The target is the MPN domain of UPF0758 protein CT0611 from Chlorobaculum tepidum.

Target sequence: KVKGARDVFEYMKGRIPDETKEHLFVLFLSTKNQILRHETITIGTLTASLIHPREIFKAAIRESAHSIILVHNHPSGDVQPSNADKQVTSILKKAGDLLQIELLDHVIVGNNDWFSFRDHALL

Starting nanobody, numbered sequentially rather than by an antibody scheme: EVQLLESGGGEVQPGGSLRLSCAASGFTISSYRMHWYRQAPGKQREWVSTIFRTGTTYYAESVKGRFTISRDNAKNTLYLQMSSLRAEDTAVYYCAREGESPAPPDVWGQGTLVTVKP

Predicted structure:
Amino acid sequence: KVKGARDVFEYMKGRIPDETKEHLFVLFLSTKNQILRHETITIGTLTASLIHPREIFKAAIRESAHSIILVHNHPSGDVQPSNADKQVTSILKKAGDLLQIELLDHVIVGNNDWFSFRDHALL
Amino acid sequence: EVQLLESGGGEVQPGGSLRLSCAASGFTISSYRMHWYRQAPGKQREWVSTIFRTGTTYYAESVKGRFTISRDNAKNTLYLQMSSLRAEDTAVYYCAREGESPAPPDVWGQGTLVTVKP
């Protein structure tokens, strides 16, 4: 059950196939904030043009997700968000608000730390 | 007219508890993401907790396990139950309604002061 960004960070331990590459994941959550499953959205340098809200929310609907969380790693270990990270987050927040499948947070994970968009008032 | 009014702040010793209330008027509280924020003197305002439209809750790590956000839809009131209070929790606490996007919120209360004294 997810109550904050540390729970997301702990879930992703051992679940990033190749930590030398940047991955963007979506976590699909139940009404009880339990992670139903995660799905890889992209591998490689993130740009806003690579994000397809239609495909992400199609998957969320198929999973009967109540809400979603974005998770992404930076191979450098630096968890500061890029402008592309912020643009992607804004797009998916707006889409989730319209579809009533809310984006709860975007968590950037590093080696031993994380950055939460919600915690830093970016979401 | 849309308004938020916080109450329940006060002085408390370390390890103590307080319950903050935020009465909403002019809108239905359950139709919006609602937040608690806090601001210590000389510091930036920081996010504390969110209750989403659906009732899902989410917390800053500094308060997770000690604070509980909730709402009473019949009273149109948001709450923050604070326990195991520490000196670093001393701050003015604000309730806030989230606007469209991006954050930050579009409606803020006036704040209620919580002081944790050794």

All structures and effects described here were computed, not measured.

## Mutant 1: Thr56 to Ser

With Thr56 changed to Ser in the binder's CDR2, the complex was predicted to form more readily. Both side chains rested against target Leu104, but serine added a hydrogen bond to target His66. Nearby, binder Thr54 gained backbone hydrogen bonds to target His66 and Glu102, so losing the methyl group may have let the loop settle closer. This mutant became the running best.

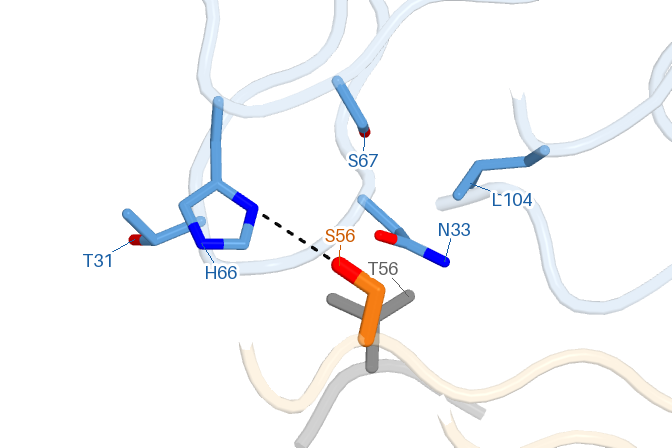
Thr56 to Ser, with the old side chain gray, the new one orange, and target residues including Asn33, His66 and Leu104 blue. Here and below, any dashes link polar atoms that lie close in one sampled model; the text follows the consensus of the predictions, so the two can differ.

## Mutant 2: Phe52 to Val, Arg53 to Asn, Tyr59 to Gln

Changing Phe52 to Val, Arg53 to Asn and Tyr59 to Gln severely compromised predicted binding. In the running best, Phe52 lay against target Glu102 and Leu104, Arg53 formed a salt bridge with target Asp97, and Tyr59 paired backbones with target Lys3. The mutant could not be placed reliably on the target, and no single replacement could be blamed. All three were dropped.

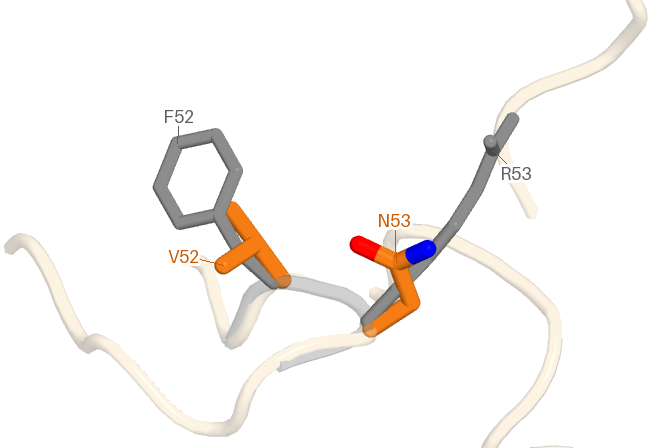
Arg53 to Asn and Phe52 to Val, with the old binder laid onto the new pose.

## Mutant 3: Phe52 to Asn, Thr54 to Tyr, Tyr58 to Leu

What Phe52 to Asn, Thr54 to Tyr and Tyr58 to Leu produced was far weaker predicted binding. No trustworthy arrangement of the complex emerged. The binder had lost two aromatic rings that lay on the target and gained one where a small residue had fitted beside target His66 and Glu102. Lost packing and crowding were both plausible causes, and the running best stood.

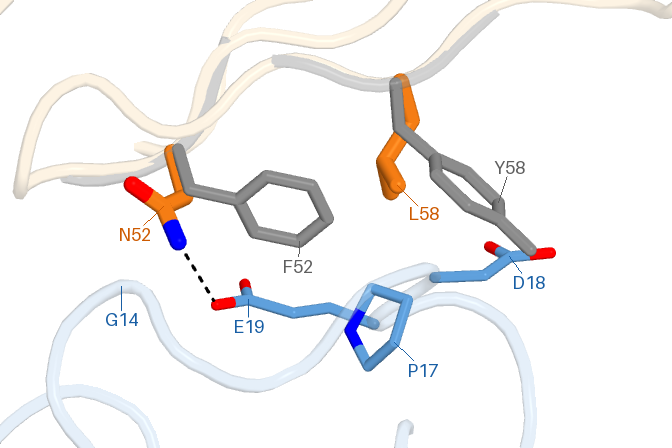
Tyr58 to Leu and Phe52 to Asn, with the old binder laid onto the new pose near target Gly14, Pro17, Asp18 and Glu19.

## Mutant 4: Thr54 to Gly, Tyr58 to Phe, Pro102 to Asp

When the binder underwent Thr54 to Gly, Tyr58 to Phe and Pro102 to Asp, its complex was expected to form more readily. Gly54 kept the backbone hydrogen bonds to target His66 and Glu102 without needing a side chain. Phe58 gave up the hydroxyl's bonds to target Ala5 and Asp105 but reached the target's hydrophobic Val2 and Ile69.

In CDR3, Pro102 had only grazed a target helix, whereas aspartate made a hydrogen bond to that helix's Ser90 and a salt bridge with its Lys94. The credit could not be divided among the replacements, and all three were carried forward.

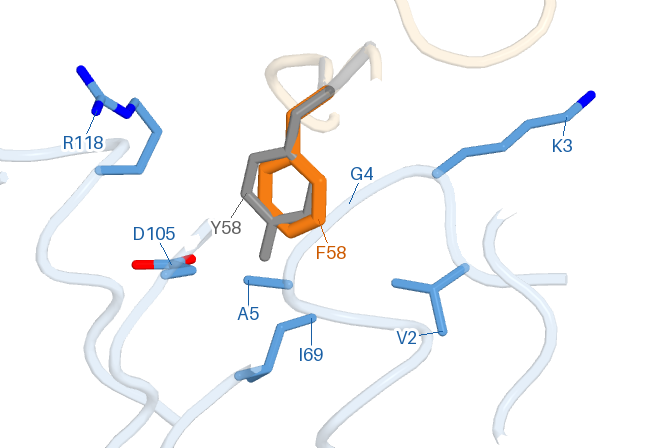
Tyr58 to Phe among target Val2, Lys3, Gly4, Ala5, Ile69, Asp105 and Arg118.

## Mutant 5: Tyr59 to Ile

Changing Tyr59 to Ile compromised modelled binding. The backbone hydrogen bond to target Lys3 survived, but neither isoleucine nor binder Lys64 now packed against that lysine. A flat ring probably supported the long lysine side chain better than a short, branched group could. Tyr59 was retained.

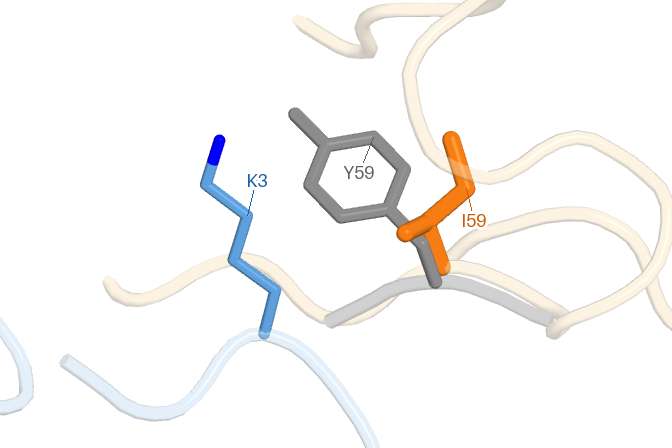
Tyr59 to Ile beside target Lys3.

## Mutant 6: Thr50 to Trp, Arg53 to Leu, Phe58 to Thr

Together, Thr50 to Trp, Arg53 to Leu and Phe58 to Thr produced much weaker computed binding. With no dependable pose, only the old contacts offered clues. Leucine could not replace arginine's salt bridge with target Glu102, threonine offered far less surface than Phe58, and tryptophan added bulk near target Arg118. Any of these might have contributed, and none was kept.

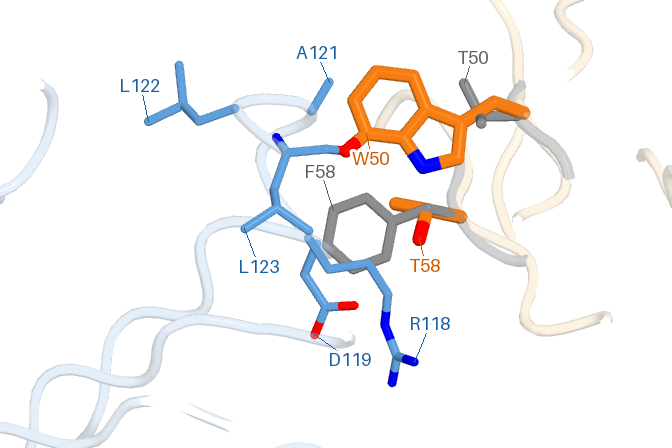
Phe58 to Thr and Thr50 to Trp, with the old binder laid onto the new pose near target Arg118, Asp119 and Ala121 to Leu123.

## Mutant 7: Arg53 to His

With Arg53 changed to His, the complex was predicted to form less readily. Histidine preserved the backbone hydrogen bond to target Glu102 but lost the salt bridge with it, as well as the hydrogen bond to the backbone of target Asp97. Being shorter and mostly neutral, it was probably a poorer partner for this acidic patch. Arg53 stayed.

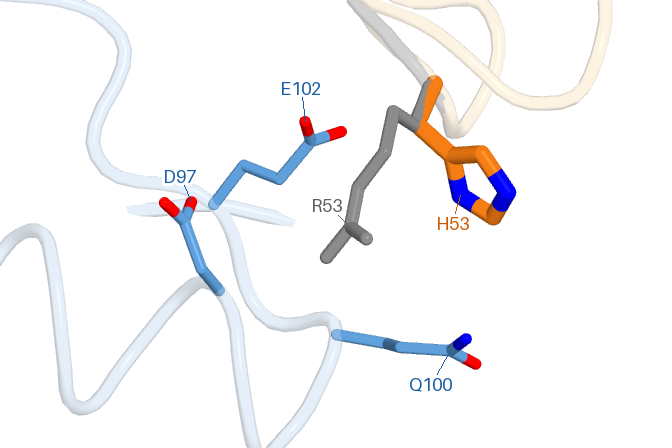
Arg53 to His near target Asp97, Gln100 and Glu102.

## Mutant 8: Thr50 to Trp

When Thr50 to Trp was made alone, predicted binding was badly compromised. Threonine had only brushed target Arg118, yet with tryptophan the binder found no convincing position on the target. Light contact apparently did not mean there was room for a large ring. This replacement could by itself have accounted for the result of mutant 6, though that did not clear the other two. It was discarded.

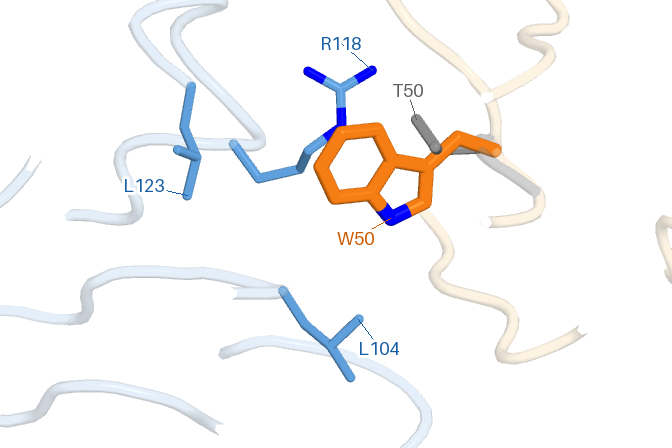
Thr50 to Trp with target Leu104, Arg118 and Leu123.

## Mutant 9: Glu98 to Asp

What Glu98 to Asp produced in CDR3 was tighter predicted binding. Glutamate had formed salt bridges with target Lys93 and Arg118, and the shorter aspartate kept only the first. Meanwhile, binder Phe58 came against target Arg118, and binder Ser101 gained a backbone hydrogen bond to target Lys93. These neighboring adjustments seem to have outweighed the lost salt bridge, and Asp98 joined the running best.

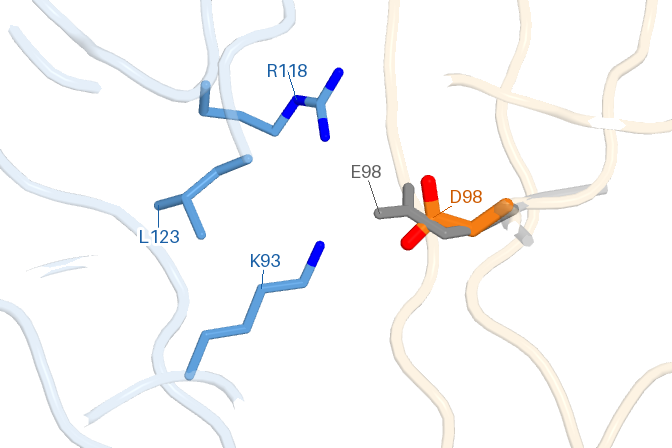
Glu98 to Asp with target Lys93, Arg118 and Leu123.

## Mutant 10: Tyr59 to Glu

After Tyr59 to Glu, the complex was expected to form less readily. Despite its opposite charge, glutamate made no salt bridge with target Lys3. Like isoleucine, it kept the backbone hydrogen bond and lost the side-chain packing, again suggesting that the ring mattered. Binder Thr57 also lost its backbone bond to target Asn33. The running best was unchanged.

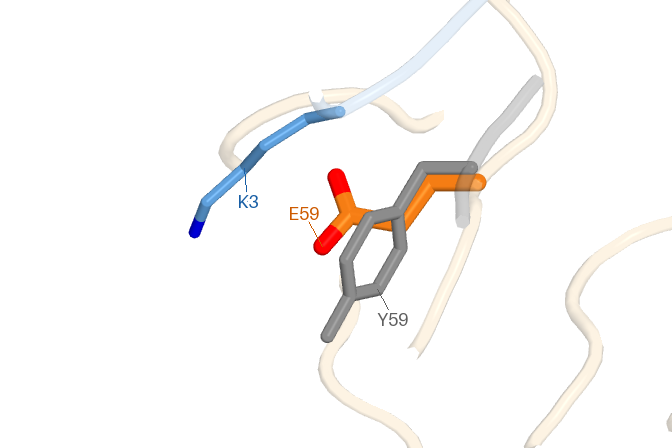
Tyr59 to Glu beside target Lys3.

## Mutant 11: Thr57 to Tyr, Phe58 to Ser, Ser101 to Tyr

Making Thr57 to Tyr, Phe58 to Ser and Ser101 to Tyr greatly impaired modelled binding. The resulting pose was too uncertain to interpret. Serine removed the ring that had covered target Val2, Ile69 and their neighbors, while bulky tyrosines replaced small residues whose backbones bonded to target Asn33 and Lys93. These effects could not be separated, and the mutant was set aside.

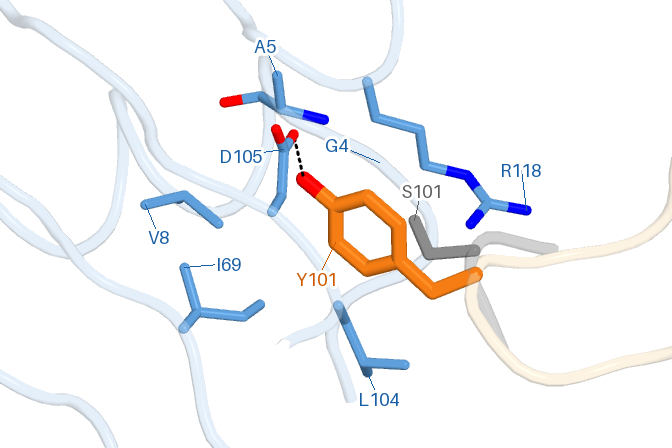
Ser101 to Tyr, with the old binder laid onto the new pose near target residues including Val8, Ile69, Asp105 and Arg118.

## Mutant 12: Phe52 to Met

Phe52 to Met produced far weaker predicted binding. Methionine still touched target Glu102 and Leu104, but the binder shifted, losing the backbone hydrogen bonds from its Gly54 to target His66 and from its Thr57 to target Asn33. The rigid ring may have held CDR2 in register in a way that a flexible hydrophobic chain could not. Phe52 was kept.

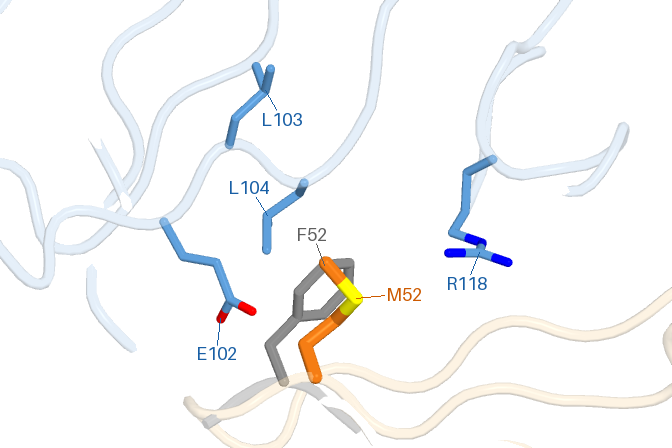
Phe52 to Met with target Glu102, Leu103, Leu104 and Arg118.

## Mutant 13: Asp102 to Asn

With binder Asp102 changed to Asn, the complex was predicted to form slightly less readily. The amide kept the hydrogen bond to target Ser90 and added one to target Lys93, while binder Asp98 lost its salt bridge with that lysine. A negative charge probably suited this lysine-bearing helix a little better, and Asp102 remained.

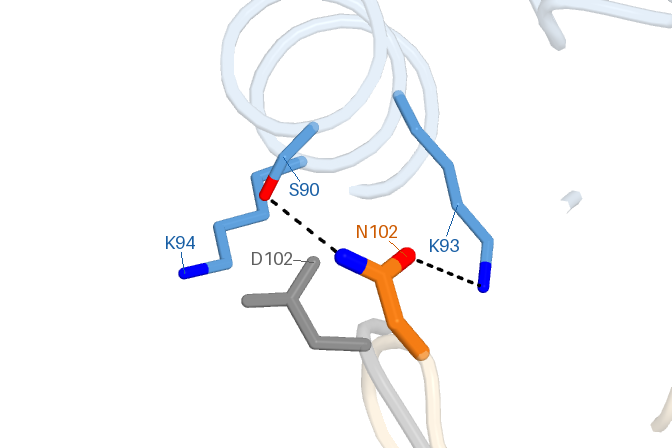
Asp102 to Asn beside target Ser90, Lys93 and Lys94.

## Mutant 14: Thr57 to Ser

Changing Thr57 to Ser compromised computed binding. Both residues made the same backbone hydrogen bond to target Asn33, so the local contacts did not explain the result. Other contacts came and went, including a lost hydrogen bond from binder Tyr37 to target Arg118, which hinted at an indirect effect. Thr57 stayed in the running best.

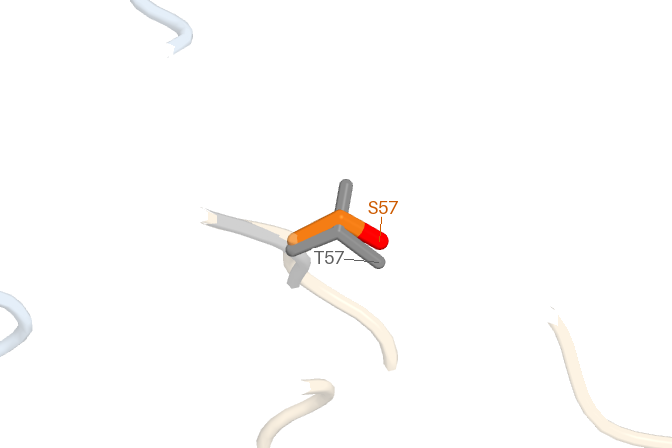
Thr57 to Ser in the binder.

## Mutant 15: His35 to Glu

What His35 to Glu produced in CDR1 was weaker predicted binding. Histidine had scarcely reached target Arg118, and glutamate formed a salt bridge with it. However, that arginine lost its contacts with binder Tyr37 and Phe58 and now lay close to the positively charged binder Arg33. The new ion pair seems to have cost more than it returned, and it was not adopted.

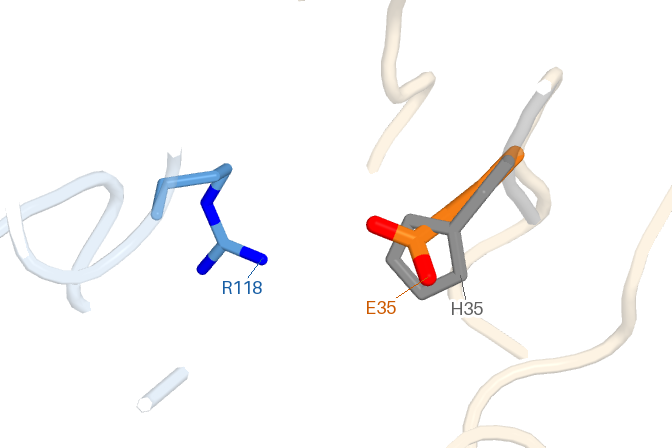
His35 to Glu beside target Arg118.

## Mutant 16: Ser56 to Asn, Phe58 to Tyr, Ser101 to Leu

When the binder underwent Ser56 to Asn, Phe58 to Tyr and Ser101 to Leu, its complex was expected to form far less readily. No reliable binding geometry was found. Tyrosine had been tolerated at position 58 in the starting design, so suspicion fell more on enlarging the serines, one beside target His66 and Leu104 and the other beside target Lys93 and Lys94. Neither change was tested alone, and the running best held.

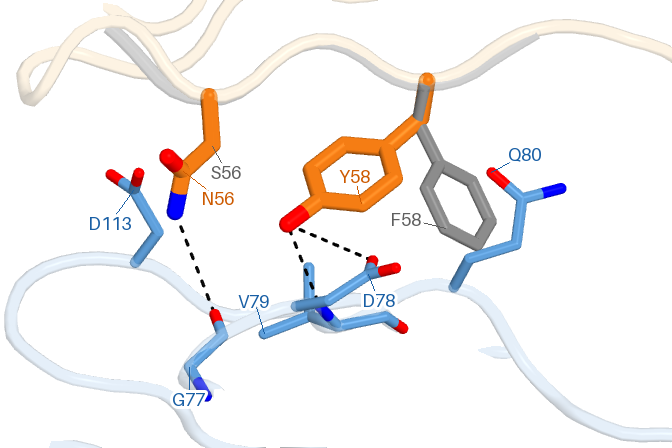
Phe58 to Tyr and Ser56 to Asn, with the old binder laid onto the new pose near target Gly77 to Gln80 and Asp113.

## Mutant 17: Arg33 to Lys, His35 to Glu, Phe52 to Tyr

Combining Arg33 to Lys, His35 to Glu and Phe52 to Tyr sharply compromised predicted binding. Lys33 lacked arginine's salt bridges with target Asp97 and Glu102, yet sat near the like charges of target Lys93 and Arg118. Glu35 again paired with target Arg118, and Tyr52 kept the ring's packing while adding a hydrogen bond to the backbone of target Leu104. Glu35 had already been unfavorable alone, and the lost salt bridges plausibly deepened the damage, although Tyr52 could not be ruled out. None was retained.

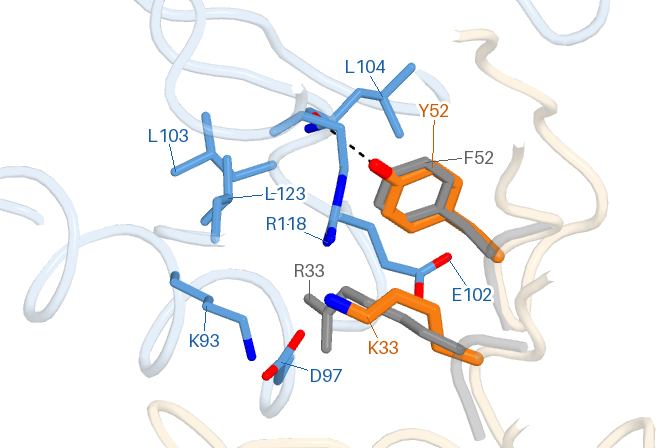
Phe52 to Tyr and Arg33 to Lys with target residues including Lys93, Asp97, Glu102, Leu104 and Arg118.

## Mutant 18: Phe58 to Trp

Phe58 to Trp produced slightly tighter predicted binding. The larger ring kept most of phenylalanine's contacts, gave up target Ala5, reached target Val8 and Leu104, and donated a hydrogen bond to target Asp105. The gain may have been small because binder Tyr37 lost its hydrogen bond to target Arg118 and binder Asp98 its salt bridge with target Lys93. Trp58 was carried forward.

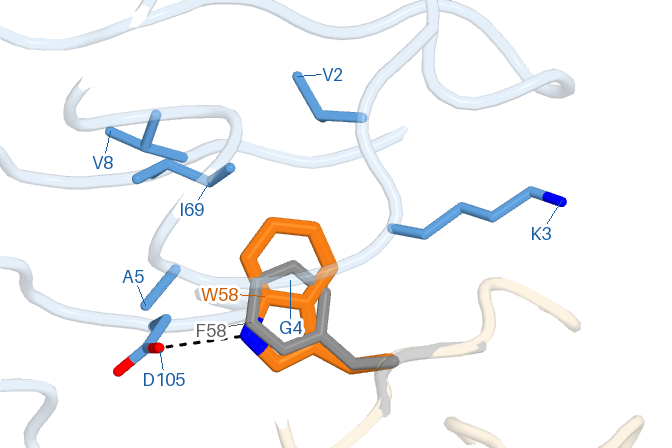
Phe58 to Trp among target Val2, Lys3, Gly4, Ala5, Val8, Ile69 and Asp105.

## The resulting design

Mutant 18 was the best overall, with far better predicted binding than the starting nanobody. Relative to that start, it carried Thr54 to Gly, Thr56 to Ser, Tyr58 to Trp, Glu98 to Asp and Pro102 to Asp.

Final sequence: EVQLLESGGGEVQPGGSLRLSCAASGFTISSYRMHWYRQAPGKQREWVSTIFRGGSTWYAESVKGRFTISRDNAKNTLYLQMSSLRAEDTAVYYCARDGESDAPPDVWGQGTLVTVKP

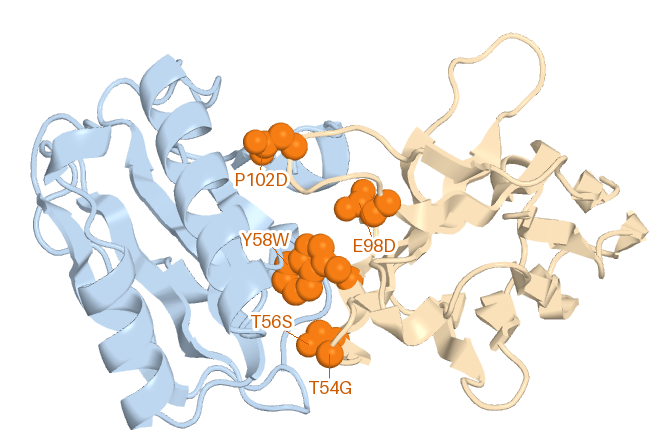
The whole final complex, with the target pale blue, the binder pale orange and the side chains that differ from the start as orange spheres.

## What this target wants from a binder

The predictions favored an interface carried largely by aromatic residues in the binder's CDR2: phenylalanine at 52 against target Glu102 and Leu104, a large ring at 58 over target Val2, Val8 and Ile69, and tyrosine at 59 along target Lys3. Among these, they favored small residues, with Gly54 and Thr57 making backbone hydrogen bonds and Ser56 tucked against target Leu104.

Around this core, the preferred designs matched charges. Binder Arg33 and Arg53 faced target Asp97 and Glu102, while aspartates at binder positions 98 and 102, with a small Ser101, suited the target helix bearing Lys93 and Lys94.

The predictions disfavored tryptophan at binder position 50, losing the ring at 52 or 59, histidine at 53, serine at 57 and glutamate at 35. Every combination that removed the ring at 58 or enlarged Ser101 also fared badly, though neither change was isolated. An added salt bridge or hydrogen bond did not ensure better predicted binding when it came at the expense of surrounding contacts.